# Fitting a minibinder to an aldehyde-activating protein

How do you hold on to a surface that mixes aromatic rings, exposed backbone and charges of both signs? The rings invite nonpolar contact, while any polar group that gets covered needs a partner to replace its water. That is the problem posed by this site on an aldehyde-activating protein from a Rhodospirillaceae bacterium. The binding verdicts here rest on predicted structures, so both structures and outcomes are computed rather than measured.

Target sequence: MWRRLGWRAACACGSIRYALKAKPLIVHACHCTDCQRLTGGPFVINAWIEKAKVELLSSNPASFKFDTGGRDNSVHFCPQCGTYVWTEYMPGFCFVRACTLDEQNALIPDVHIFARSKQPWLDLPGDIPVHEVYYDRDKVWPDDSLARFAAVTASMK

Starting minibinder, 73 residues: GKFDPAAFDKAVAELLRRGLTPRKAADRKRFMEILRKVAAENGADFAVMLRAVERHPDGFDMNLSMTANNLRQ

The two are predicted to dock like this:
């Protein structure tokens, strides 16, 4: 049974607040160069979740469109403190910055992606799968996540 | 030129049909030659795709990977 309170999150100043109403479909540690440049950090932890499962508890964040290699990625952020909170890349989904959760270590990455771009000084634990670029979703995602993904994509028709 | 998502997706699907998967960066010149041809064949703006690949190679490979996964469903 999933927790009733959900996972609450906020930007650094607290003005943008939200909650995840379900477990993420999958959690990525993304080492890509765009993630590094946008945040100034060595990687980001993105929780892939249905947009409908992100409950806004405050005013809306601001957003801008970032060219993600030939597609727009809507980056949502707090206009007061600059914290990035989530991105919208695929219709019907959010990629939530996992470290904006109140419990900042609550979401452990399921996989590392774009490890070809990983900072060379990072040493990755051997118990989390590492992909140089990306993966085959059918081989990596649990069955319940695949079903939830299919339900969202079917409803967008 | 303007980004056209539908033409981009068709070009990406054609790259995947030619056996080009999310890429190691070992042969960028050959990849760009294929990209130009595929873009023209599918009505995609090559200059837009070229800028995306040159500025955001990981982002472009994410787009390829997502399209490949979506086509398998």
């Amino acid at each position: 049974m999933w927790r009733r309170l959900g996972w609450r999150a906020a930007c650094a100043c607290g003005s943008i607040r939200y909650a995840l109403k379900a477990k993420p479909l999958i959690v990525h540690a993304c080492h890509c160069t765009d993630c590094q440049r946008l945040t100034g950090g060595p990687f980001v932890i993105n929780a892939w979740i249905e947009k409908a499962k992100v409950e806004l508890l405050s005013s809306n964040p601001a957003s801008f469109k970032f060219d993600t290699g030939g597609r727009d990625n809507s980056v949502h952020f707090c206009p007061q403190c600059g914290t990035y909170v989530w991105t919208e890349y695929m219709p019907g989904f959010c990629f939530v910055r996992a470290c904006t959760l109140d419990e900042q270590n609550a979401l452990i990455p399921d996989v590392h992606i774009f490890a070809r771009s990983k900072q060379p000084w990072l040493d990755l634990p051997g118990d989390i799968p590492v992909h140089e670029v990306y993966y085959d979703r059918d081989k990596v995602w649990p069955d319940d996540s695949l079903a939830r993904f299919a339900a969202v994509t079917a409803s967008m028709k | 030129g303007k980004f056209d998502p539908a033409a981009f997706d068709k070009a990406v699907a054609e790259l995947l049909r030619r056996g080009l998967t999310p890429r190691k960066a070992a042969d960028r010149k050959r990849f760009m030659e294929i990209l130009r041809k595929v873009a023209a064949e599918n009505g995609a703006d090559f200059a837009v795709m070229l800028r995306a690949v040159e500025r955001h190679p990981d982002g472009f490979d994410m787009n390829l990977s997502m399209t490949a996964n979506n086509l398998r469903q």

The binder meets the target mainly through helix 4. Each candidate is compared with the baseline, the best design up to that point.

## D58→F + M62→P

If D58→F + M62→P is engineered into the binder, the target is predicted to find it a far looser partner. In helix 4, the binder's D58 touches target C32 and F114, forms a salt bridge with R116, and hydrogen-bonds to S117 and the T33 backbone. Binder M62 rests against target Y89, F114 and Y134.

The mutant has no reliable placement. Phenylalanine cannot make those polar bonds and proline tends to disrupt helices, so either could be responsible.

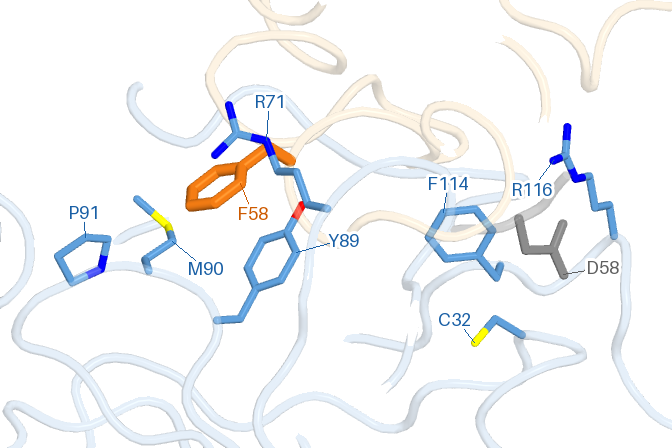
D58→F overlaid on the baseline pose near target C32, F114 and R116, with the old side chain gray, the new one orange and target residues blue. Here and below, any dashes link polar atoms that lie close in one sampled model; only those that persist from model to model count as bonds in the text.

## G59→D

The thing to know about G59→D is that it greatly weakens the predicted interaction. Binder G59, in helix 4, only grazes target D34, T68 and G69, yet replacing it leaves the docking uncertain. Aspartate probably crowds this spot, and may also repel D34.

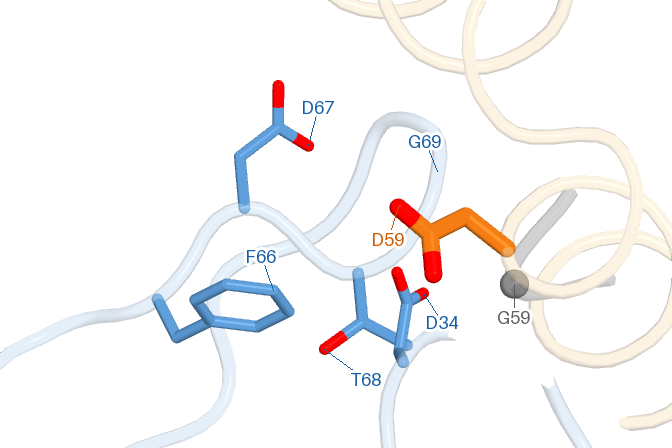
G59→D overlaid on the baseline pose beside target D34, T68 and G69.

## M62→Q + N63→H

Bearing M62→Q + N63→H, the binder is expected to bind more strongly. Of methionine's aromatic partners on the target, Q62 keeps only F114. Its helix 4 neighbor H63 still leans on target R71, but lacks asparagine's hydrogen bonds to Y89 and the backbone of T68 and G69. Binder H56 picks up target T68.

These mostly reduced contacts don't explain the gain, and neither mutation can be credited alone. The pair joins the baseline.

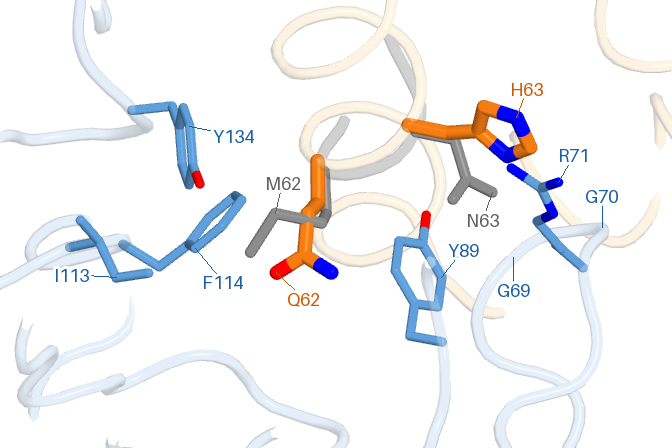
M62→Q + N63→H among target G69, R71, Y89, F114 and Y134.

## R72→T

Grafting R72→T onto the baseline loosens its modelled grip. Near the end of helix 4, binder R72 forms a salt bridge with target D136. Threonine, short and neutral, merely brushes target D138, so the lost charge pair is the likely cost.

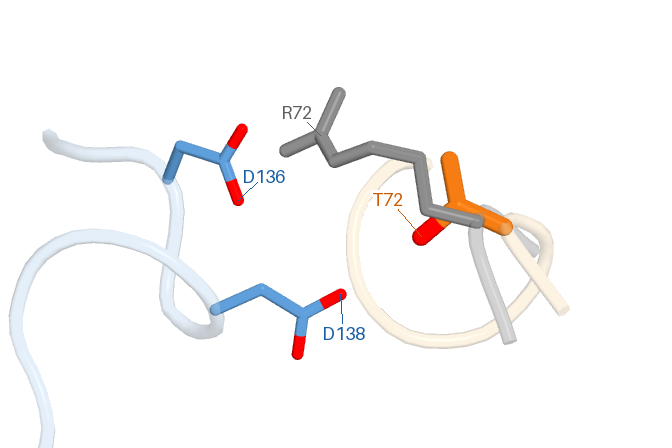
R72→T with target D136 and D138.

## D9→E

The D9→E mutant is predicted to bind less avidly than the baseline. Either acid at this helix 1 position forms a salt bridge with target R71, and binder F60 even gains contact with target G69. The contacts offer no clear reason for the decline.

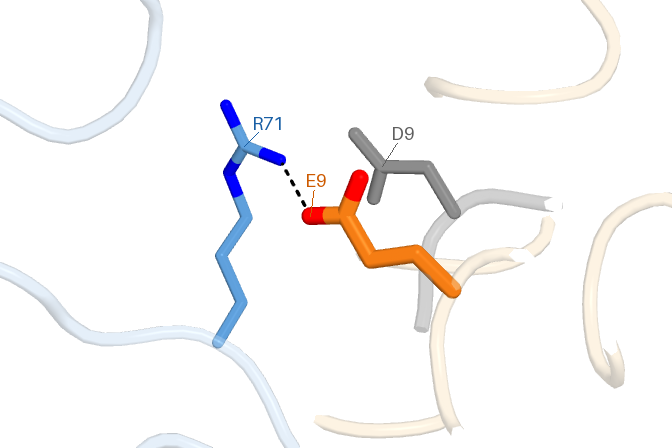
D9→E beside target R71.

## N70→S

With N70→S built in, the target is expected to find the binder a looser partner. Binder N70, in helix 4, hydrogen-bonds to target R137, whereas serine makes only glancing contact. Its hydroxyl apparently falls short of where the amide reaches.

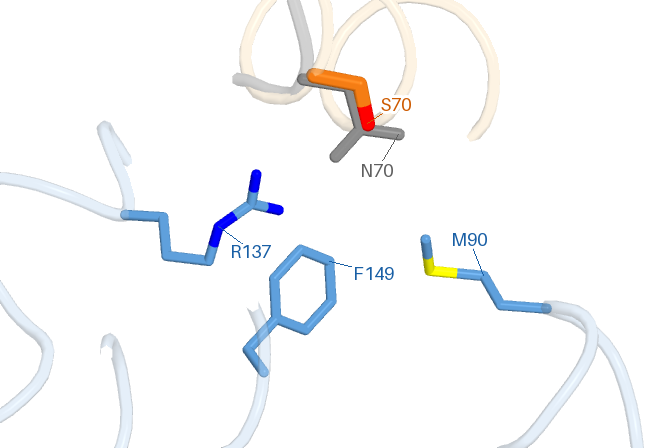
N70→S near target M90, R137 and F149.

## D9→L + N70→E

Together, D9→L + N70→E weaken the predicted interaction. Leucine gives up the salt bridge to target R71 and finds no lasting contact. E70 gains a salt bridge to target R137 and touches F149, but the backbone of binder N69 loses its hydrogen bond to R137. The new charge pair may not repay those losses, though the two mutations cannot be judged separately.

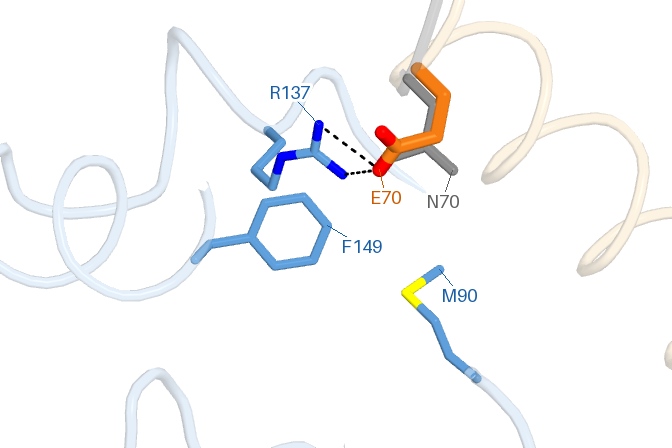
N70→E near target M90, R137 and F149.

## D58→M

Carrying D58→M, the binder is predicted to bind far less strongly, and it no longer settles convincingly on the target. Methionine is flexible but cannot replace aspartate's bonds to target T33, R116 and S117. With no second mutation involved, this suggests that the polar network is central to the interface.

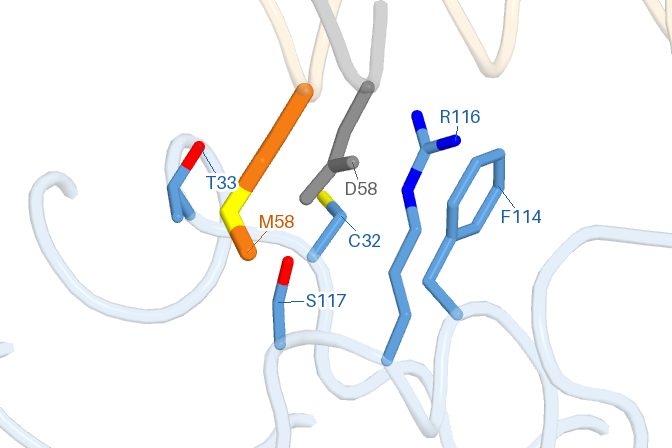
D58→M overlaid on the baseline pose among target C32, T33, F114, R116 and S117.

## Q62→D

Adding Q62→D to the baseline sharply loosens its computed grip. Binder Q62 lies against target F114, while the aspartate version has no dependable docking. Methionine and glutamine are both longer and neutral, so a short, charged side chain probably pays too much for shedding water beside these aromatic rings.

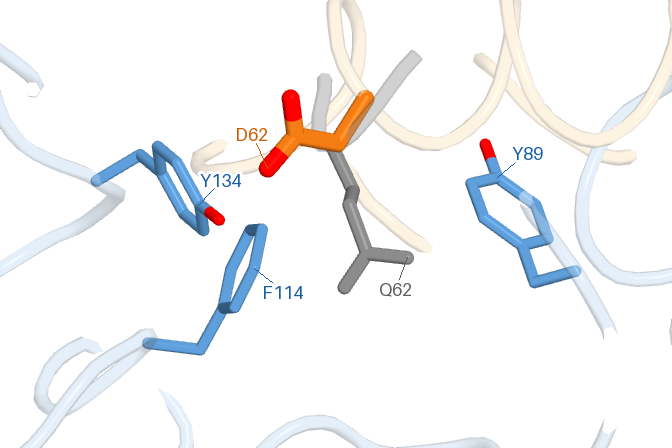
Q62→D overlaid on the baseline pose near target Y89, F114 and Y134.

## D58→E

The D58→E mutant should, by prediction, bind less avidly than the baseline. Glutamate retains aspartate's partners on the target and adds another hydrogen bond to T33. Binder F60 also gains target G69, and binder D61 gains F114 and V133.

These additions don't account for the drop. Keeping the charge seems to preserve the docking, but the longer side chain may fit less comfortably.

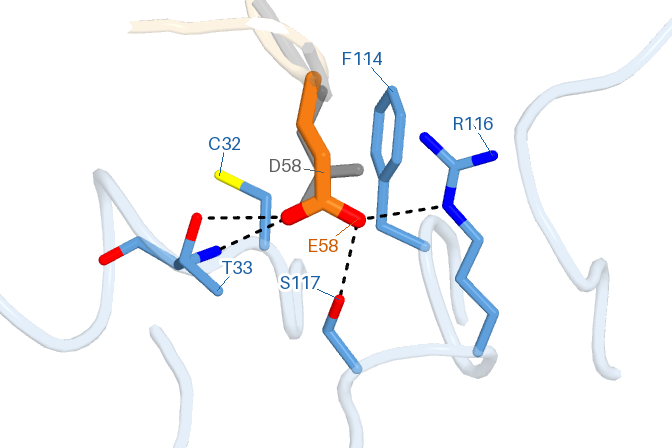
D58→E among target C32, T33, F114, R116 and S117.

## S65→V

If S65→V is introduced, the modelled binder becomes a looser partner. Both side chains sit against target Y134 from helix 4, but with valine, binder N69 loses a hydrogen bond to the target's R137 backbone. Valine branches close to the main chain and may nudge the next helical turn out of place.

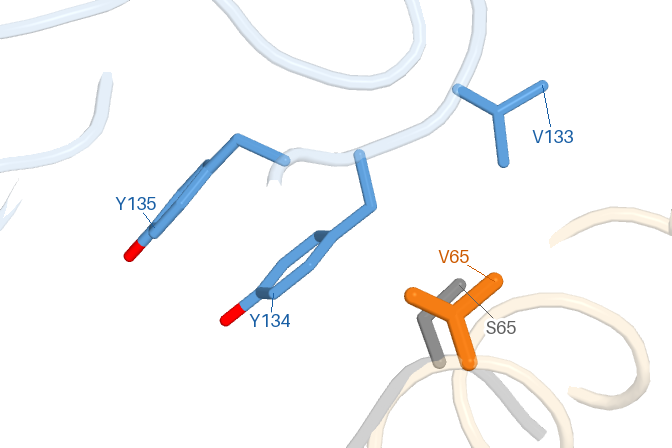
S65→V beside target V133, Y134 and Y135.

## D58→Y + S65→V

What D58→Y + S65→V does is greatly weaken the predicted interaction, leaving the binder's position unresolved. Tyrosine puts a bulky neutral ring where aspartate pairs with target R116, while valine again replaces the serine facing target Y134. S65→V alone still docks, so tyrosine probably drives the extra damage.

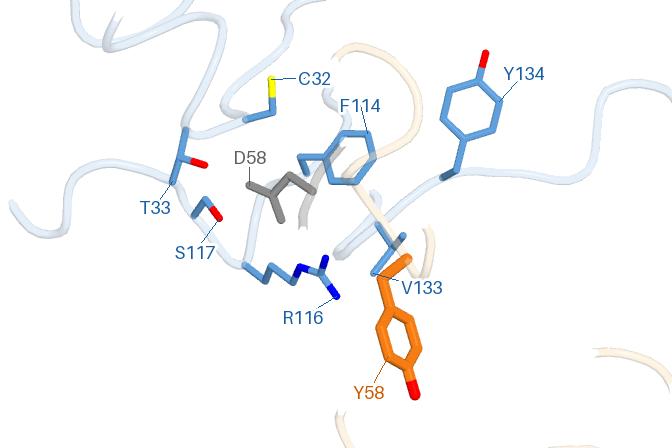
D58→Y overlaid on the baseline pose near target C32, T33, F114, R116 and S117.

## R23→E

Bearing R23→E, the binder is predicted to bind more strongly. R23, in a binder loop, touches target V133 but brings its positive charge near target R116. Glutamate instead rests against target Y134 and Y135. Binder N69 and R72 gain close contact with target D136, while binder F8 leaves G70.

Relief from repulsion plausibly helps, as may the new contacts. E23 stays in the baseline.

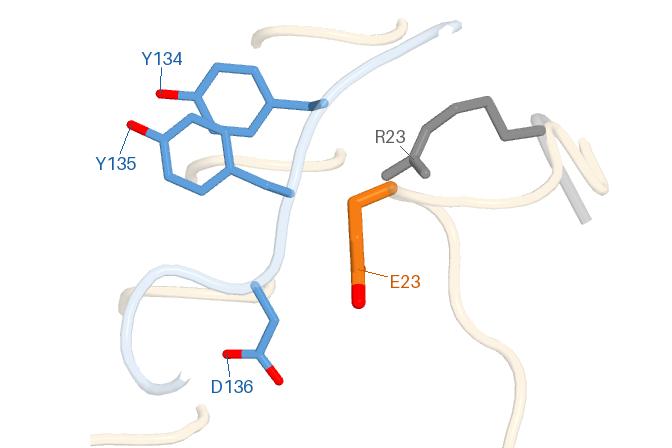
R23→E near target Y134, Y135 and D136, with the previous binder overlaid on the new pose.

## P5→E

Grafting P5→E onto the baseline improves its predicted grip. P5, in binder helix 1, has no persistent target contact, and glutamate only skims target G70 and R71. Elsewhere, binder R28 gains target V133 and binder E23 loses Y134.

Longer-range attraction to R71 might contribute, but the contacts leave the cause open. E5 is carried forward.

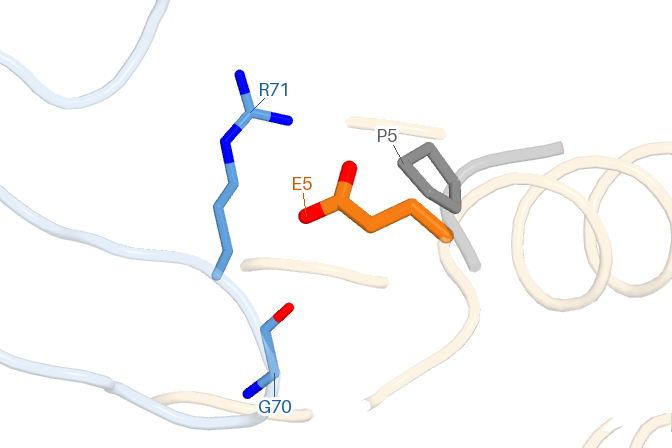
P5→E near target G70 and R71.

## S65→L + M66→W

The S65→L + M66→W mutant is expected to bind much less avidly than the baseline. L65 extends from target Y134 to V133. Binder M66 nestles among target W48, Y89, M90, F95 and Y134, and tryptophan loses W48 and M90 while adding a hydrogen bond to Y134. Binder D58 adds a bond to target T33, but binder E23 and N69 lose interactions with D136.

The combined bulk may shift helix 4, though neither mutation's share is isolated.

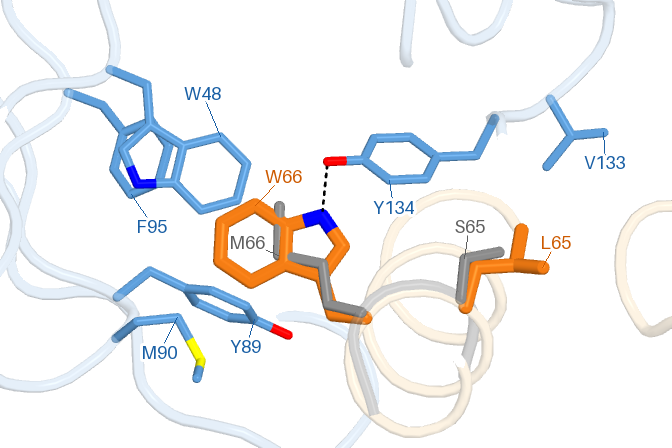
S65→L + M66→W among target W48, Y89, M90, F95, V133 and Y134.

## R28→Y

If R28→Y is engineered in, the target is predicted to find the binder a much looser partner. In binder helix 2, R28 touches target V133 and sits near the similarly charged R116. Tyrosine holds no consistent target contact. Binder E23 loses Y135 and its bond to the D136 backbone, and binder N42 replaces F3 against target G70.

The scattered changes suggest that R28 helps position the binder, outweighing any repulsion.

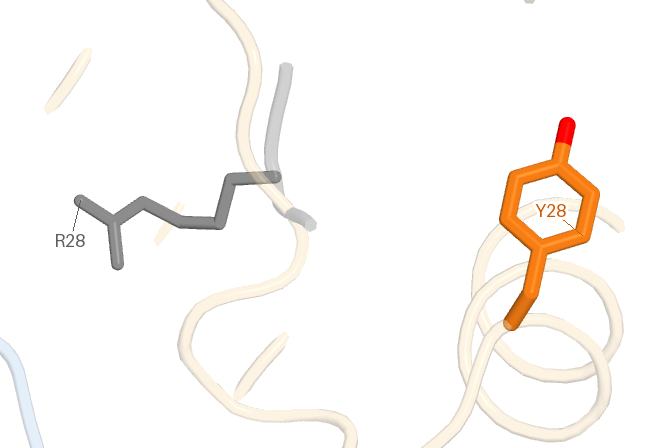
R28→Y with the previous binder overlaid on the new pose and no target residue near enough to draw.

## E23→P + N70→L

The thing to know about E23→P + N70→L is that it greatly weakens the computed interaction. Proline trades glutamate's contacts with target Y135 and D136 for a backbone hydrogen bond to R116. Leucine touches target F149 but cannot hydrogen-bond to R137 as asparagine does.

Binder R28 loses target V133, and N69 and R72 lose close contact with D136. Gains by binder F8 and D9 along the target's G69–R71 loop apparently fail to compensate. Either mutation could contribute.

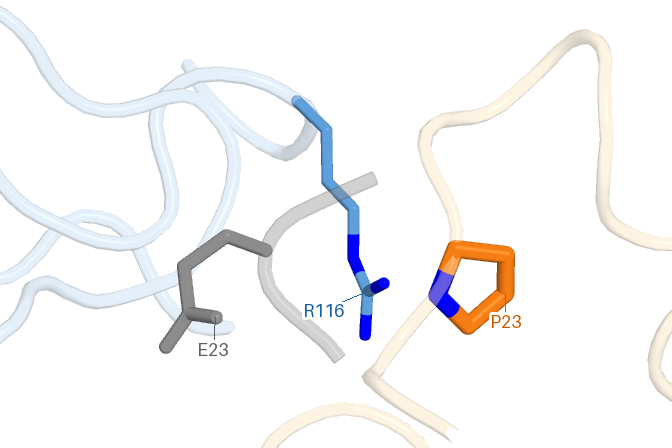
E23→P near target R116, with the previous binder overlaid on the new pose.

## What this target wants from a binder

The best design carries P5→E + R23→E + M62→Q + N63→H. It has a confidently modelled interface and is predicted to bind far better than the starting binder.

Final sequence: GKFDEAAFDKAVAELLRRGLTPEKAADRKRFMEILRKVAAENGADFAVMLRAVERHPDGFDQHLSMTANNLRQ

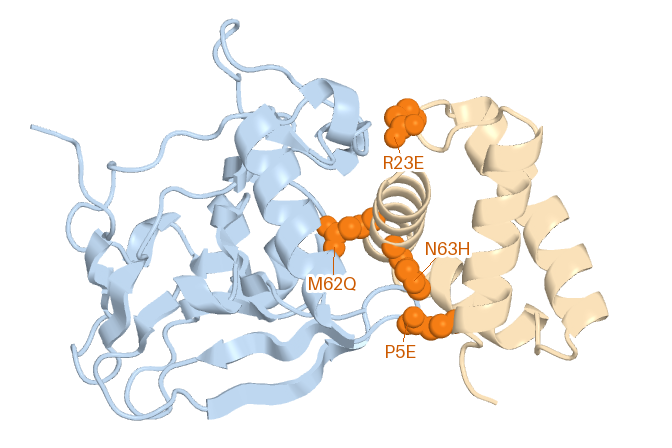
The final complex, with the target pale blue, the binder pale orange and side chains that differ from the start as orange spheres.

The predictions favor a short acid at binder position 58, matched to target T33, R116 and S117, followed by glycine at 59. Beside the target's aromatic rings, they favor neutral Q62 paired with H63, a small serine at 65 and a flexible methionine at 66, though 66 is only varied alongside 65. At the end of helix 4, they favor N70's amide for target R137 and R72's positive charge for target D136. Binder N69 bonds to the target backbone here but is never varied.

Outside that helix, the predictions prefer glutamate at 5 and 23, aspartate at 9 and arginine at 28. They argue most strongly against large neutral side chains at 58, aspartate at 59 or 62, tyrosine at 28, and enlarging 65 and 66 together. Charges need judging one position at a time, and extra contacts are an unreliable guide, since D58→E adds them and still lowers predicted binding.